Biochemist: Which surface of the target, a bacterial gluconokinase, does this 80-residue minibinder cover?

The target sequence is: MNIVLMGVCGCGKTTIGEALAKRLGCRFADADGFHPAANVEKMRAGIPLTDEDRWPWLQAIRGALDGWAAAGESSIVACSALKQAYRDVLSPGGDVIFVYLKGSKDLIAERLKSRSGHYMNPNLLQSQIDTLEEPSDALVVDIGAPPEEIVEALLARLPVRTGTAGALAG

The starting binder is: QSEAFDRAFSLILGWLEAIRRLRREARRGGSGSAPERRRRLRELLREMEREYERYRDAMTPQRRELFEALYVWAAVLLRQ

Backbone model:
Amino acid sequence: MNIVLMGVCGCGKTTIGEALAKRLGCRFADADGFHPAANVEKMRAGIPLTDEDRWPWLQAIRGALDGWAAAGESSIVACSALKQAYRDVLSPGGDVIFVYLKGSKDLIAERLKSRSGHYMNPNLLQSQIDTLEEPSDALVVDIGAPPEEIVEALLARLPVRTGTAGALAG
Amino acid sequence: QSEAFDRAFSLILGWLEAIRRLRREARRGGSGSAPERRRRLRELLREMEREYERYRDAMTPQRRELFEALYVWAAVLLRQ
């Protein structure tokens, strides 16, 4: 089973993704680590990525998902996946469950201020909001709740089986 | 460091394309083309092993993880 946590920077993709993967006993990967060097340099310089910049990156993510699935693994990937065209590359056969971590601009901006050590330029938030095409077929989660509550809500809604009783509401 | 990092990513994309091509051929060619497909997958796996050994210490953990995912994918296709 493939899960992609999507949303703009600062919405909690890594925090929620790591916690959820720990509860499910599956792999977590942060897709930002799959960018080619040219993309990383553009992002550090505050230069927006084009769709052409993203295609190799999205292809690498899909390749990883295919490889892990072939090994019989379930995986959770943190990836902004802001456009439908990007999500279509990630889930060509509909084999990905998208989880949209939705929050107000004000809430996300406040969280980004407290995380000043983030290597991505914090001023990219508005660019990502402008780029975002809200998904119509994702599991939508409000990020106003504490991370623990978000993880419990996801465990209740995902079609997953844990090796223990860890999916029970608690 | 930087040059090895860029070389490793280029290798990953090339191998991804090769794996995808072989998978597409398997879908179209059926079981009748399997021996040639297996030969090419073995050659690909040997190349991946050689190049991974050369570059893995210069890779980020995420690059190594991606290499390993693609290697497993090719190995699974070989057994089909």

Structural biologist: A largely helical patch, rich in alanine and glycine. The binder's first and third helices lie over the target's Pro56 to Ala71 stretch, and also reach its Arg27 and its Gly33 to Pro36 segment. All the structures and binding effects here are computed, not measured.

Biochemist: With that binder as the baseline, what do p.Asp6Met and p.Val76Tyr do together?

Structural biologist: They are predicted to weaken binding greatly. Binder Asp6, in the first helix, only grazes target Ala37, while Val76, in the third, rests on target Ala70. Tyrosine may be too bulky there, but the variant has no reliable bound position, and neither replacement can be blamed alone.

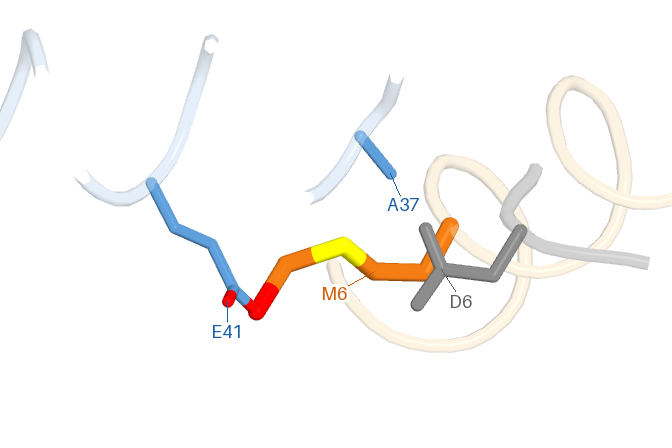
The p.Asp6Met replacement, with the old side chain gray, the new one orange, and target Ala37 and Glu41 blue. Throughout, dashed lines are the polar contacts of just the one model drawn; the discussion ignores those that don't recur across predictions.

Biochemist: What about p.Leu16Phe alone?

Structural biologist: It comes out far behind in the prediction. Leu16, in the binder's first helix, lies against target Gln59 and Gly63. With phenylalanine the binder's placement becomes uncertain, suggesting that a rigid ring fits poorly so close to the target helix.

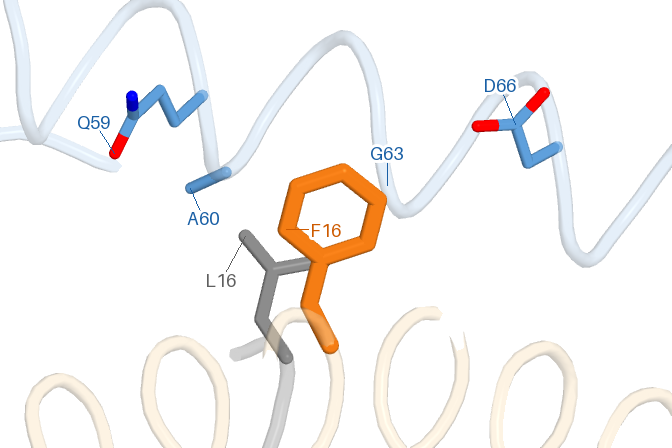
The p.Leu16Phe replacement beside target Gln59, Ala60, Gly63 and Asp66.

Biochemist: And p.Leu66Ile, p.Ala69Ile and p.Val76Leu, all in the third helix?

Structural biologist: That variant is computed to be unfavorable. Binder Leu66 normally meets target Ala60 and Ala64, Ala69 nestles against target Ala64, Gly67 and Trp68, and Val76 touches target Ala70. The replacements stay hydrophobic, so size or branching may be the problem, though no dependable complex emerges to show it.

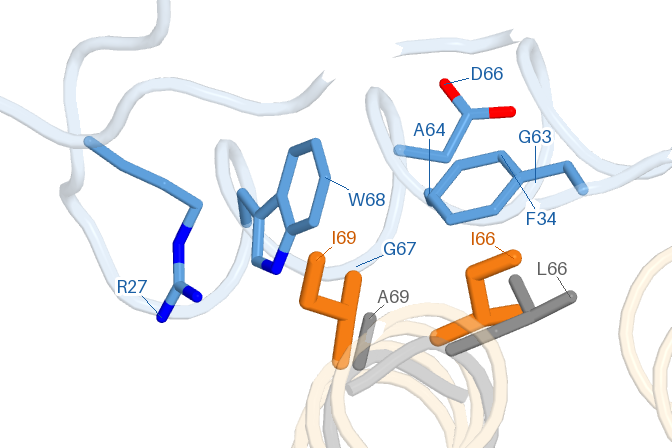
The p.Ala69Ile and p.Leu66Ile replacements overlaid on the baseline pose, near target Phe34, Ala64, Gly67 and Trp68.

Biochemist: How do p.Arg20Glu and p.Gln62Asp fare?

Structural biologist: The modelled interface deteriorates sharply, leaving no trustworthy arrangement. In the baseline, binder Arg20 hydrogen-bonds to target Gln59, and binder Gln62 lies on target Gly33 and Phe34. Shorter, acidic side chains might not reach those partners, but their separate effects are unknown.

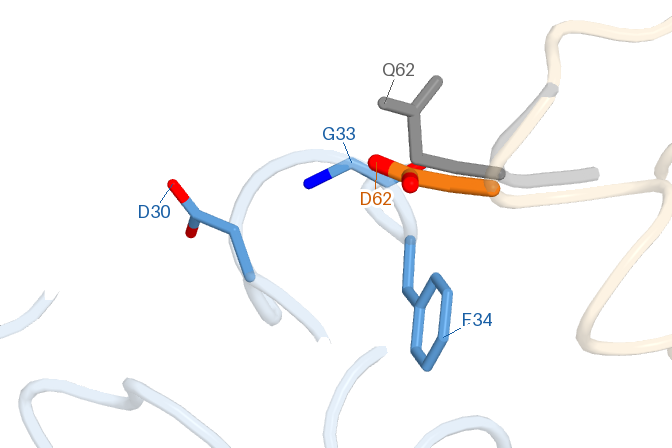
The p.Gln62Asp replacement overlaid on the baseline pose, near target Asp30, Gly33 and Phe34.

Biochemist: What happens with p.Asp6Thr and p.Trp73Asp?

Structural biologist: Predicted binding weakens greatly, and the new contacts cannot be assigned. Binder Asp6 is peripheral, whereas Trp73, in the third helix, covers target Asp66 and Gly67. Exchanging that broad ring for a carboxylate plausibly costs packing and brings like charges together.

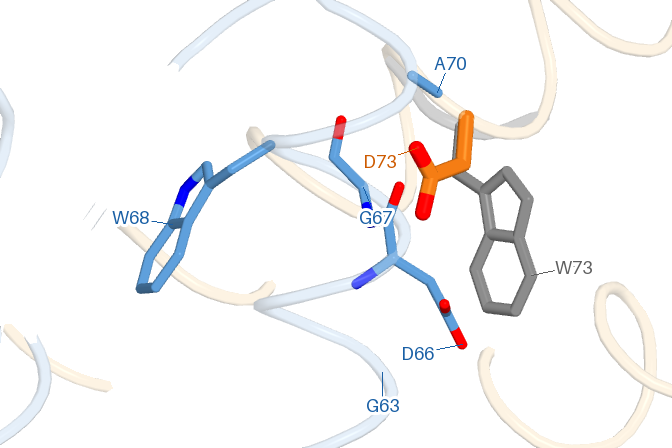
The p.Trp73Asp replacement overlaid on the baseline pose, near target Asp66, Gly67 and Ala70.

Biochemist: And p.Arg63Gln with p.Trp73Tyr?

Structural biologist: The pair is computed to be strongly unfavorable. Binder Arg63 hydrogen-bonds to the backbone of target His35, which glutamine may not reach, and tyrosine offers less surface than tryptophan. Without a credible bound structure, both explanations are tentative.

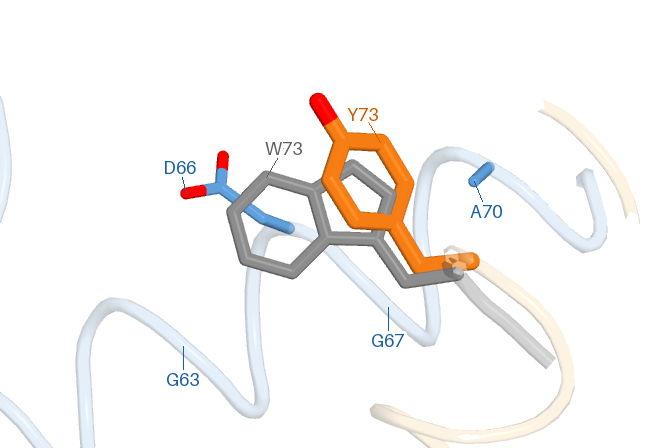
The p.Trp73Tyr replacement overlaid on the baseline pose, near target Asp66 and Gly67.

Biochemist: What of p.Phe5Leu, p.Leu13Gly and p.Arg23Gln in the first helix?

Structural biologist: They fall far behind in the prediction, with no settled binding mode. Binder Phe5 and Arg23 only brush target Ala37 and Asp66, respectively, while Leu13 sits on target Pro56. Glycine removes that side chain and may also destabilize the helix.

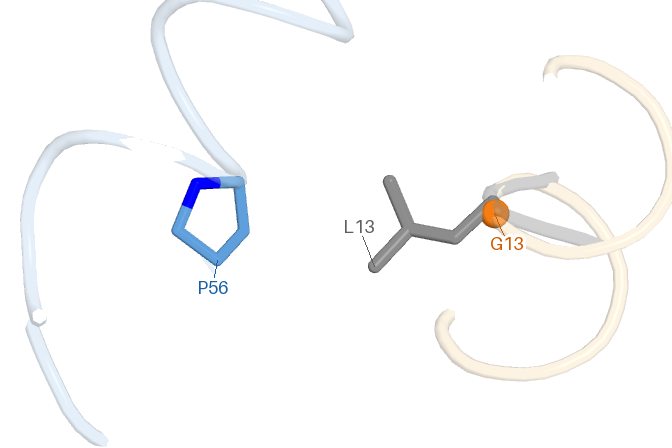
The p.Leu13Gly replacement overlaid on the baseline pose, near target Pro56.

Biochemist: What does p.Glu65Met do?

Structural biologist: It is predicted to strengthen binding greatly, and becomes the baseline. Glu65, in the binder's third helix, forms a salt bridge with target Arg27 and touches Trp68. Methionine gives up the charge pair but lies against target Arg27, Ala29 and Trp68, while binder Leu66 gains contact with target Phe34. This spot apparently prefers flexible, nonpolar packing to a salt bridge.

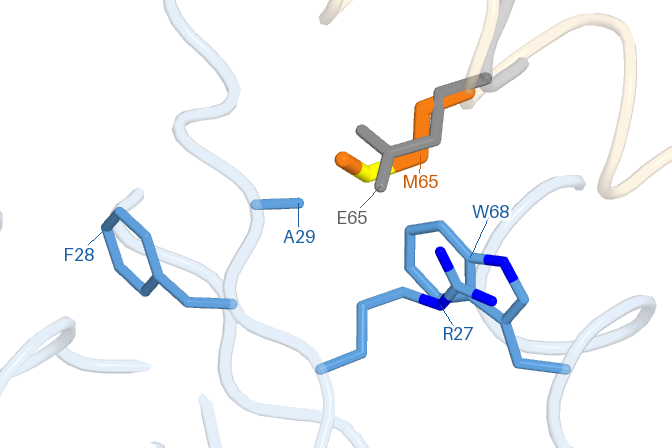
The p.Glu65Met replacement beside target Arg27, Ala29 and Trp68.

Biochemist: From there, what about p.Arg20Met, p.Leu66Arg and p.Ala69Ser?

Structural biologist: The modelled interface deteriorates severely, and the binder cannot be placed reliably. Methionine cannot reproduce binder Arg20's hydrogen bond to target Gln59. Binder Leu66 and Ala69 face target Phe34, Ala60, Ala64 and Trp68, a nonpolar surface where burying a charge or hydroxyl is probably costly.

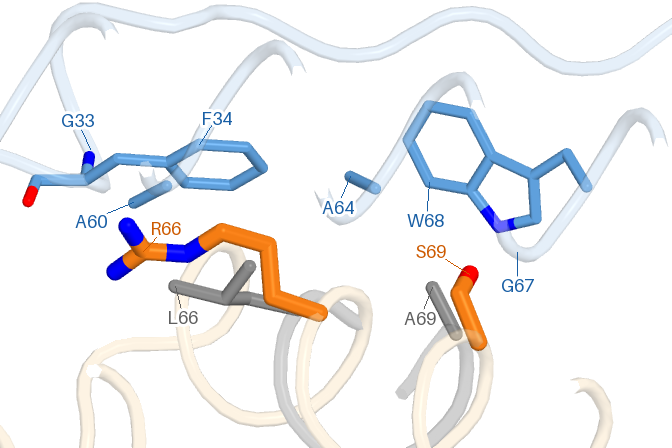
The p.Leu66Arg and p.Ala69Ser replacements overlaid on the baseline pose, near target Phe34, Ala60, Ala64 and Trp68.

Biochemist: And p.Pro35Arg, p.Leu66Ile and p.Trp73Tyr?

Structural biologist: That combination is computed to be very unfavorable. Binder position 35, in the second helix, has no lasting target contact either way. Ile66 keeps target Phe34 and Ala64 but loses Ala60; Tyr73 keeps target Asp66 and Gly67 but loses Ala70. Thinner packing may explain the result.

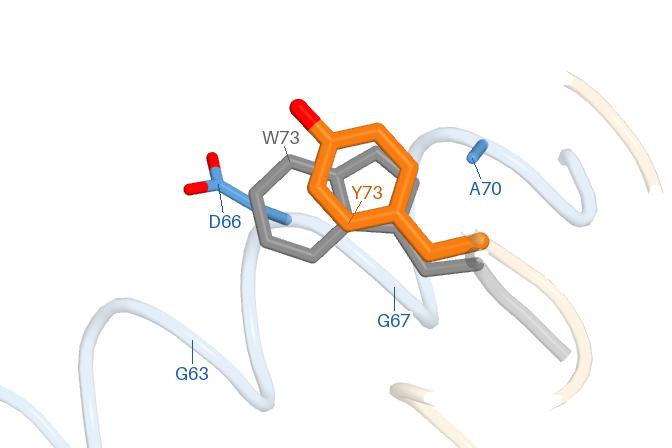
The p.Trp73Tyr replacement beside target Asp66, Gly67 and Ala70.

Biochemist: How do p.Phe5Tyr and p.Leu13Met compare?

Structural biologist: They come out ahead in the prediction, and both join the baseline. Binder Tyr5 retains phenylalanine's contact with target Pro36, adds Ala37, and hydrogen-bonds to the His35 backbone. Binder Met13 keeps target Pro56 and extends to Ala60. The hydroxyl, the longer reach, or both could be responsible.

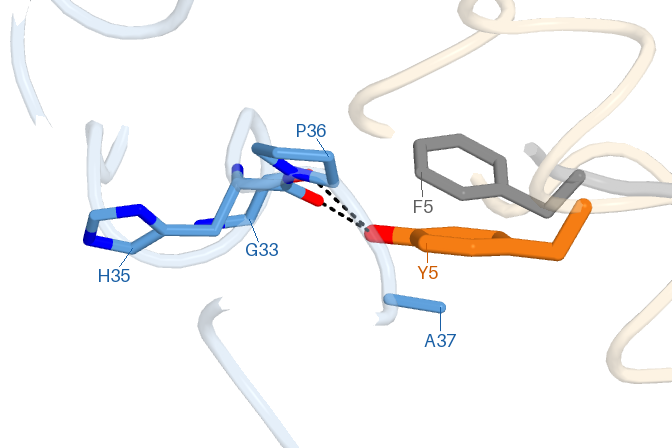
The p.Phe5Tyr replacement beside target His35, Pro36 and Ala37.

Biochemist: What about p.Pro61Arg, p.Gln62Glu and p.Val72Gly?

Structural biologist: Predicted binding is essentially unchanged, so the baseline stays. In the binder's third helix, Arg61 skims target Phe28 where proline had no stable contact, and Glu62 meets target Gly33 and Phe34 as glutamine does. Gly72 loses valine's contact with target Ala71, which seems dispensable unless the other replacements compensate.

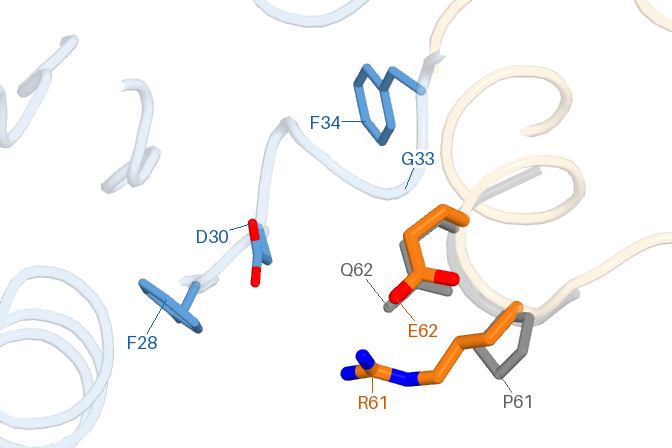
The p.Gln62Glu and p.Pro61Arg replacements beside target Phe28, Gly33 and Phe34.

Biochemist: And p.Leu16Asn, p.Arg20Thr and p.Arg63Tyr?

Structural biologist: The modelled interface improves, and all three enter the baseline. Binder Asn16 trades leucine's packing for a hydrogen bond to the backbone of target Gln59, while Thr20 loses arginine's bond to that residue. Binder Tyr63 preserves the bond to target His35's backbone and adds packing against Phe34, a plausible source of the gain, though not an isolated one.

Elsewhere, binder Arg23 gains a salt bridge with target Asp66, Met13 reaches target Gln59, and Met65 exchanges target Ala29 for Phe34. Binder Leu66 loses target Ala64.

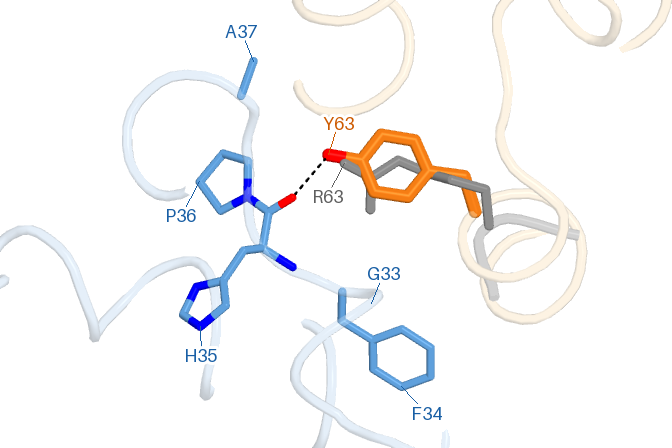
The p.Arg63Tyr replacement beside target Phe34 and His35.

Biochemist: What follows from p.Asn16Leu with p.Gln62Glu?

Structural biologist: The prediction is about level, and neither is kept. Binder Leu16 touches target Gln59 instead of hydrogen-bonding to it, and Glu62 stays on target Gly33 and Phe34. The contacts just gained by binder Met13, Arg23 and Met65 disappear, so they may contribute little.

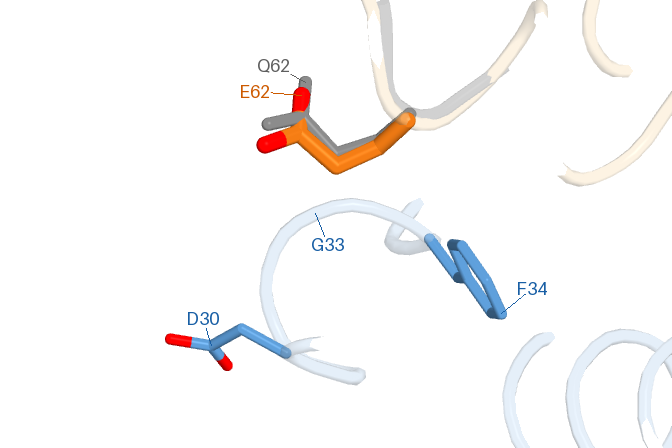
The p.Gln62Glu replacement beside target Asp30, Gly33 and Phe34.

Biochemist: How about p.Gln1Tyr, p.Phe9Glu and p.Thr60His?

Structural biologist: They are predicted to weaken binding substantially. At the binder's tip, Tyr1 keeps glutamine's contacts with target Ala37 and Glu41, while His60, in a loop, loses a faint touch on target Gly33. In the first helix, Glu9 keeps target Pro36 and hydrogen-bonds to the Ala37 backbone, but loses Pro56. Binder Met13 also loses target Gln59. Removing the ring that spans both prolines may outweigh the new bond and the added contacts of binder Leu66 and Ala69 with target Ala64 and Gly67.

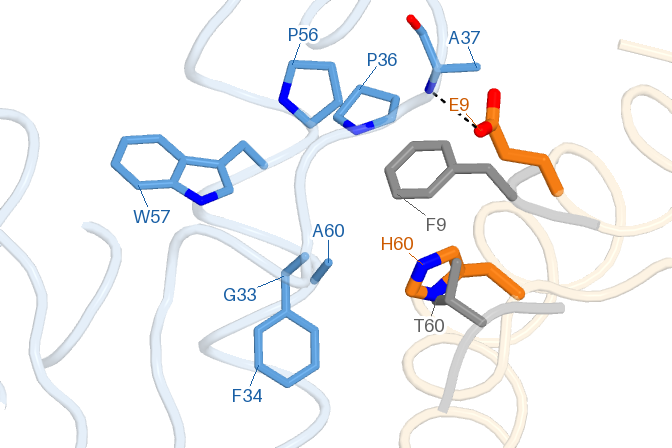
The p.Phe9Glu and p.Thr60His replacements beside target Gly33, Pro36, Ala37 and Pro56.

Biochemist: And p.Gln1Asn with p.Thr20Arg?

Structural biologist: The pair is computed to be roughly neutral, and the baseline stands. Binder Asn1 loses target Ala37 and Glu41, while Arg20, unlike threonine, reaches target Asp66 for a salt bridge. These effects may cancel, or both may be small.

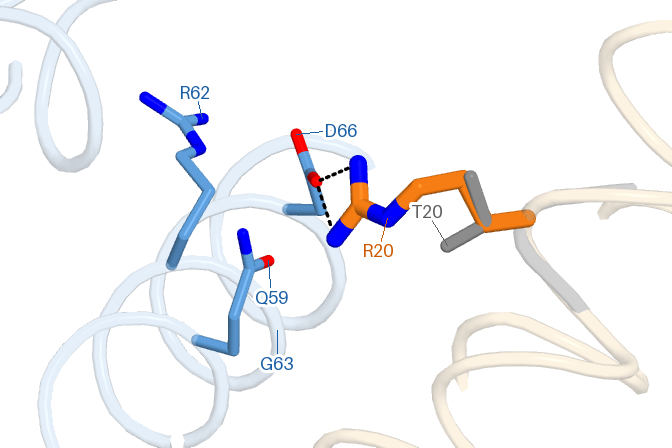
The p.Thr20Arg replacement beside target Gln59, Arg62 and Asp66.

Biochemist: What does p.Asn16Leu do by itself?

Structural biologist: Predicted binding hardly shifts, so asparagine stays. Leucine replaces the backbone hydrogen bond with packing against target Gln59 and Gly63, and binder Met13 loses target Gln59. The two side chains seem interchangeable here, suggesting that Asn16 does not drive the earlier gain.

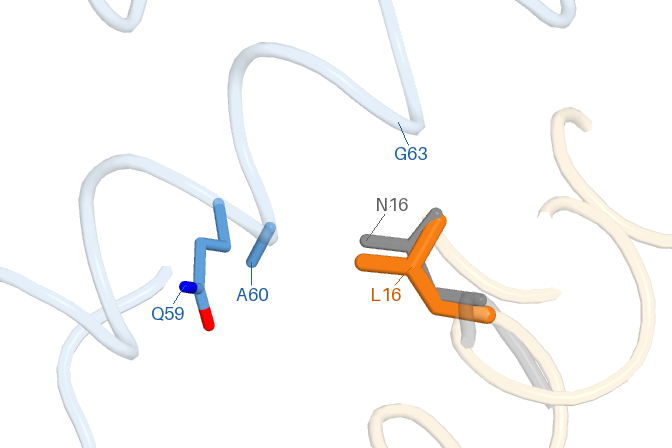
The p.Asn16Leu replacement beside target Gln59, Ala60 and Gly63.

Biochemist: Which design is best overall?

Structural biologist: The one carrying p.Phe5Tyr, p.Leu13Met, p.Leu16Asn, p.Arg20Thr, p.Arg63Tyr and p.Glu65Met. It comes out far ahead of the start in the prediction, with a confidently modelled interface.

Its sequence is: QSEAYDRAFSLIMGWNEAITRLRREARRGGSGSAPERRRRLRELLREMEREYERYRDAMTPQYRMLFEALYVWAAVLLRQ

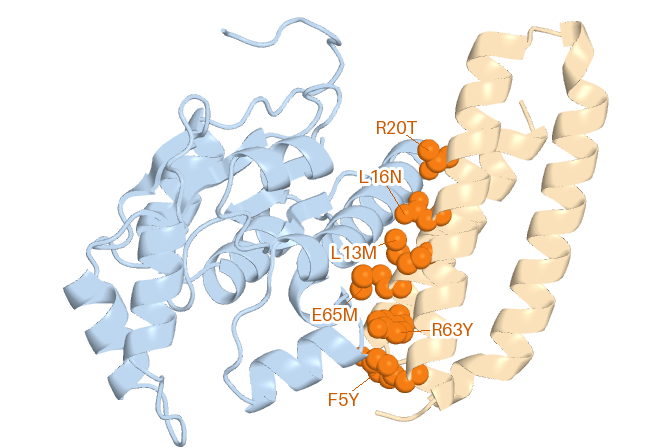
The whole final complex, with the target pale blue, the binder pale orange, and side chains that differ from the start as orange spheres.

Biochemist: So what does this target want from a binder?

Structural biologist: The predictions favor closely fitted, mostly nonpolar packing. On the binder's third helix, the clearest evidence supports Met65, which ends up against target Phe34 and Trp68. Around it, they favor Tyr63 for packing and a backbone hydrogen bond, leucine at 66, a small Ala69, a broad Trp73 and a compact Val76. On the first helix, they favor aromatic Tyr5 and Phe9 near target Ala37, Pro36 and Pro56, and a flexible Met13 reaching target Ala60. Binder position 16 accepts leucine or asparagine, and 62 glutamine or glutamate.

They disfavor phenylalanine at binder position 16, charges at 9, 66 and 73, glycine at 13, and extra bulk at 69 or 76. Apart from positions 16 and 65, these preferences rest on combined replacements and are less certain.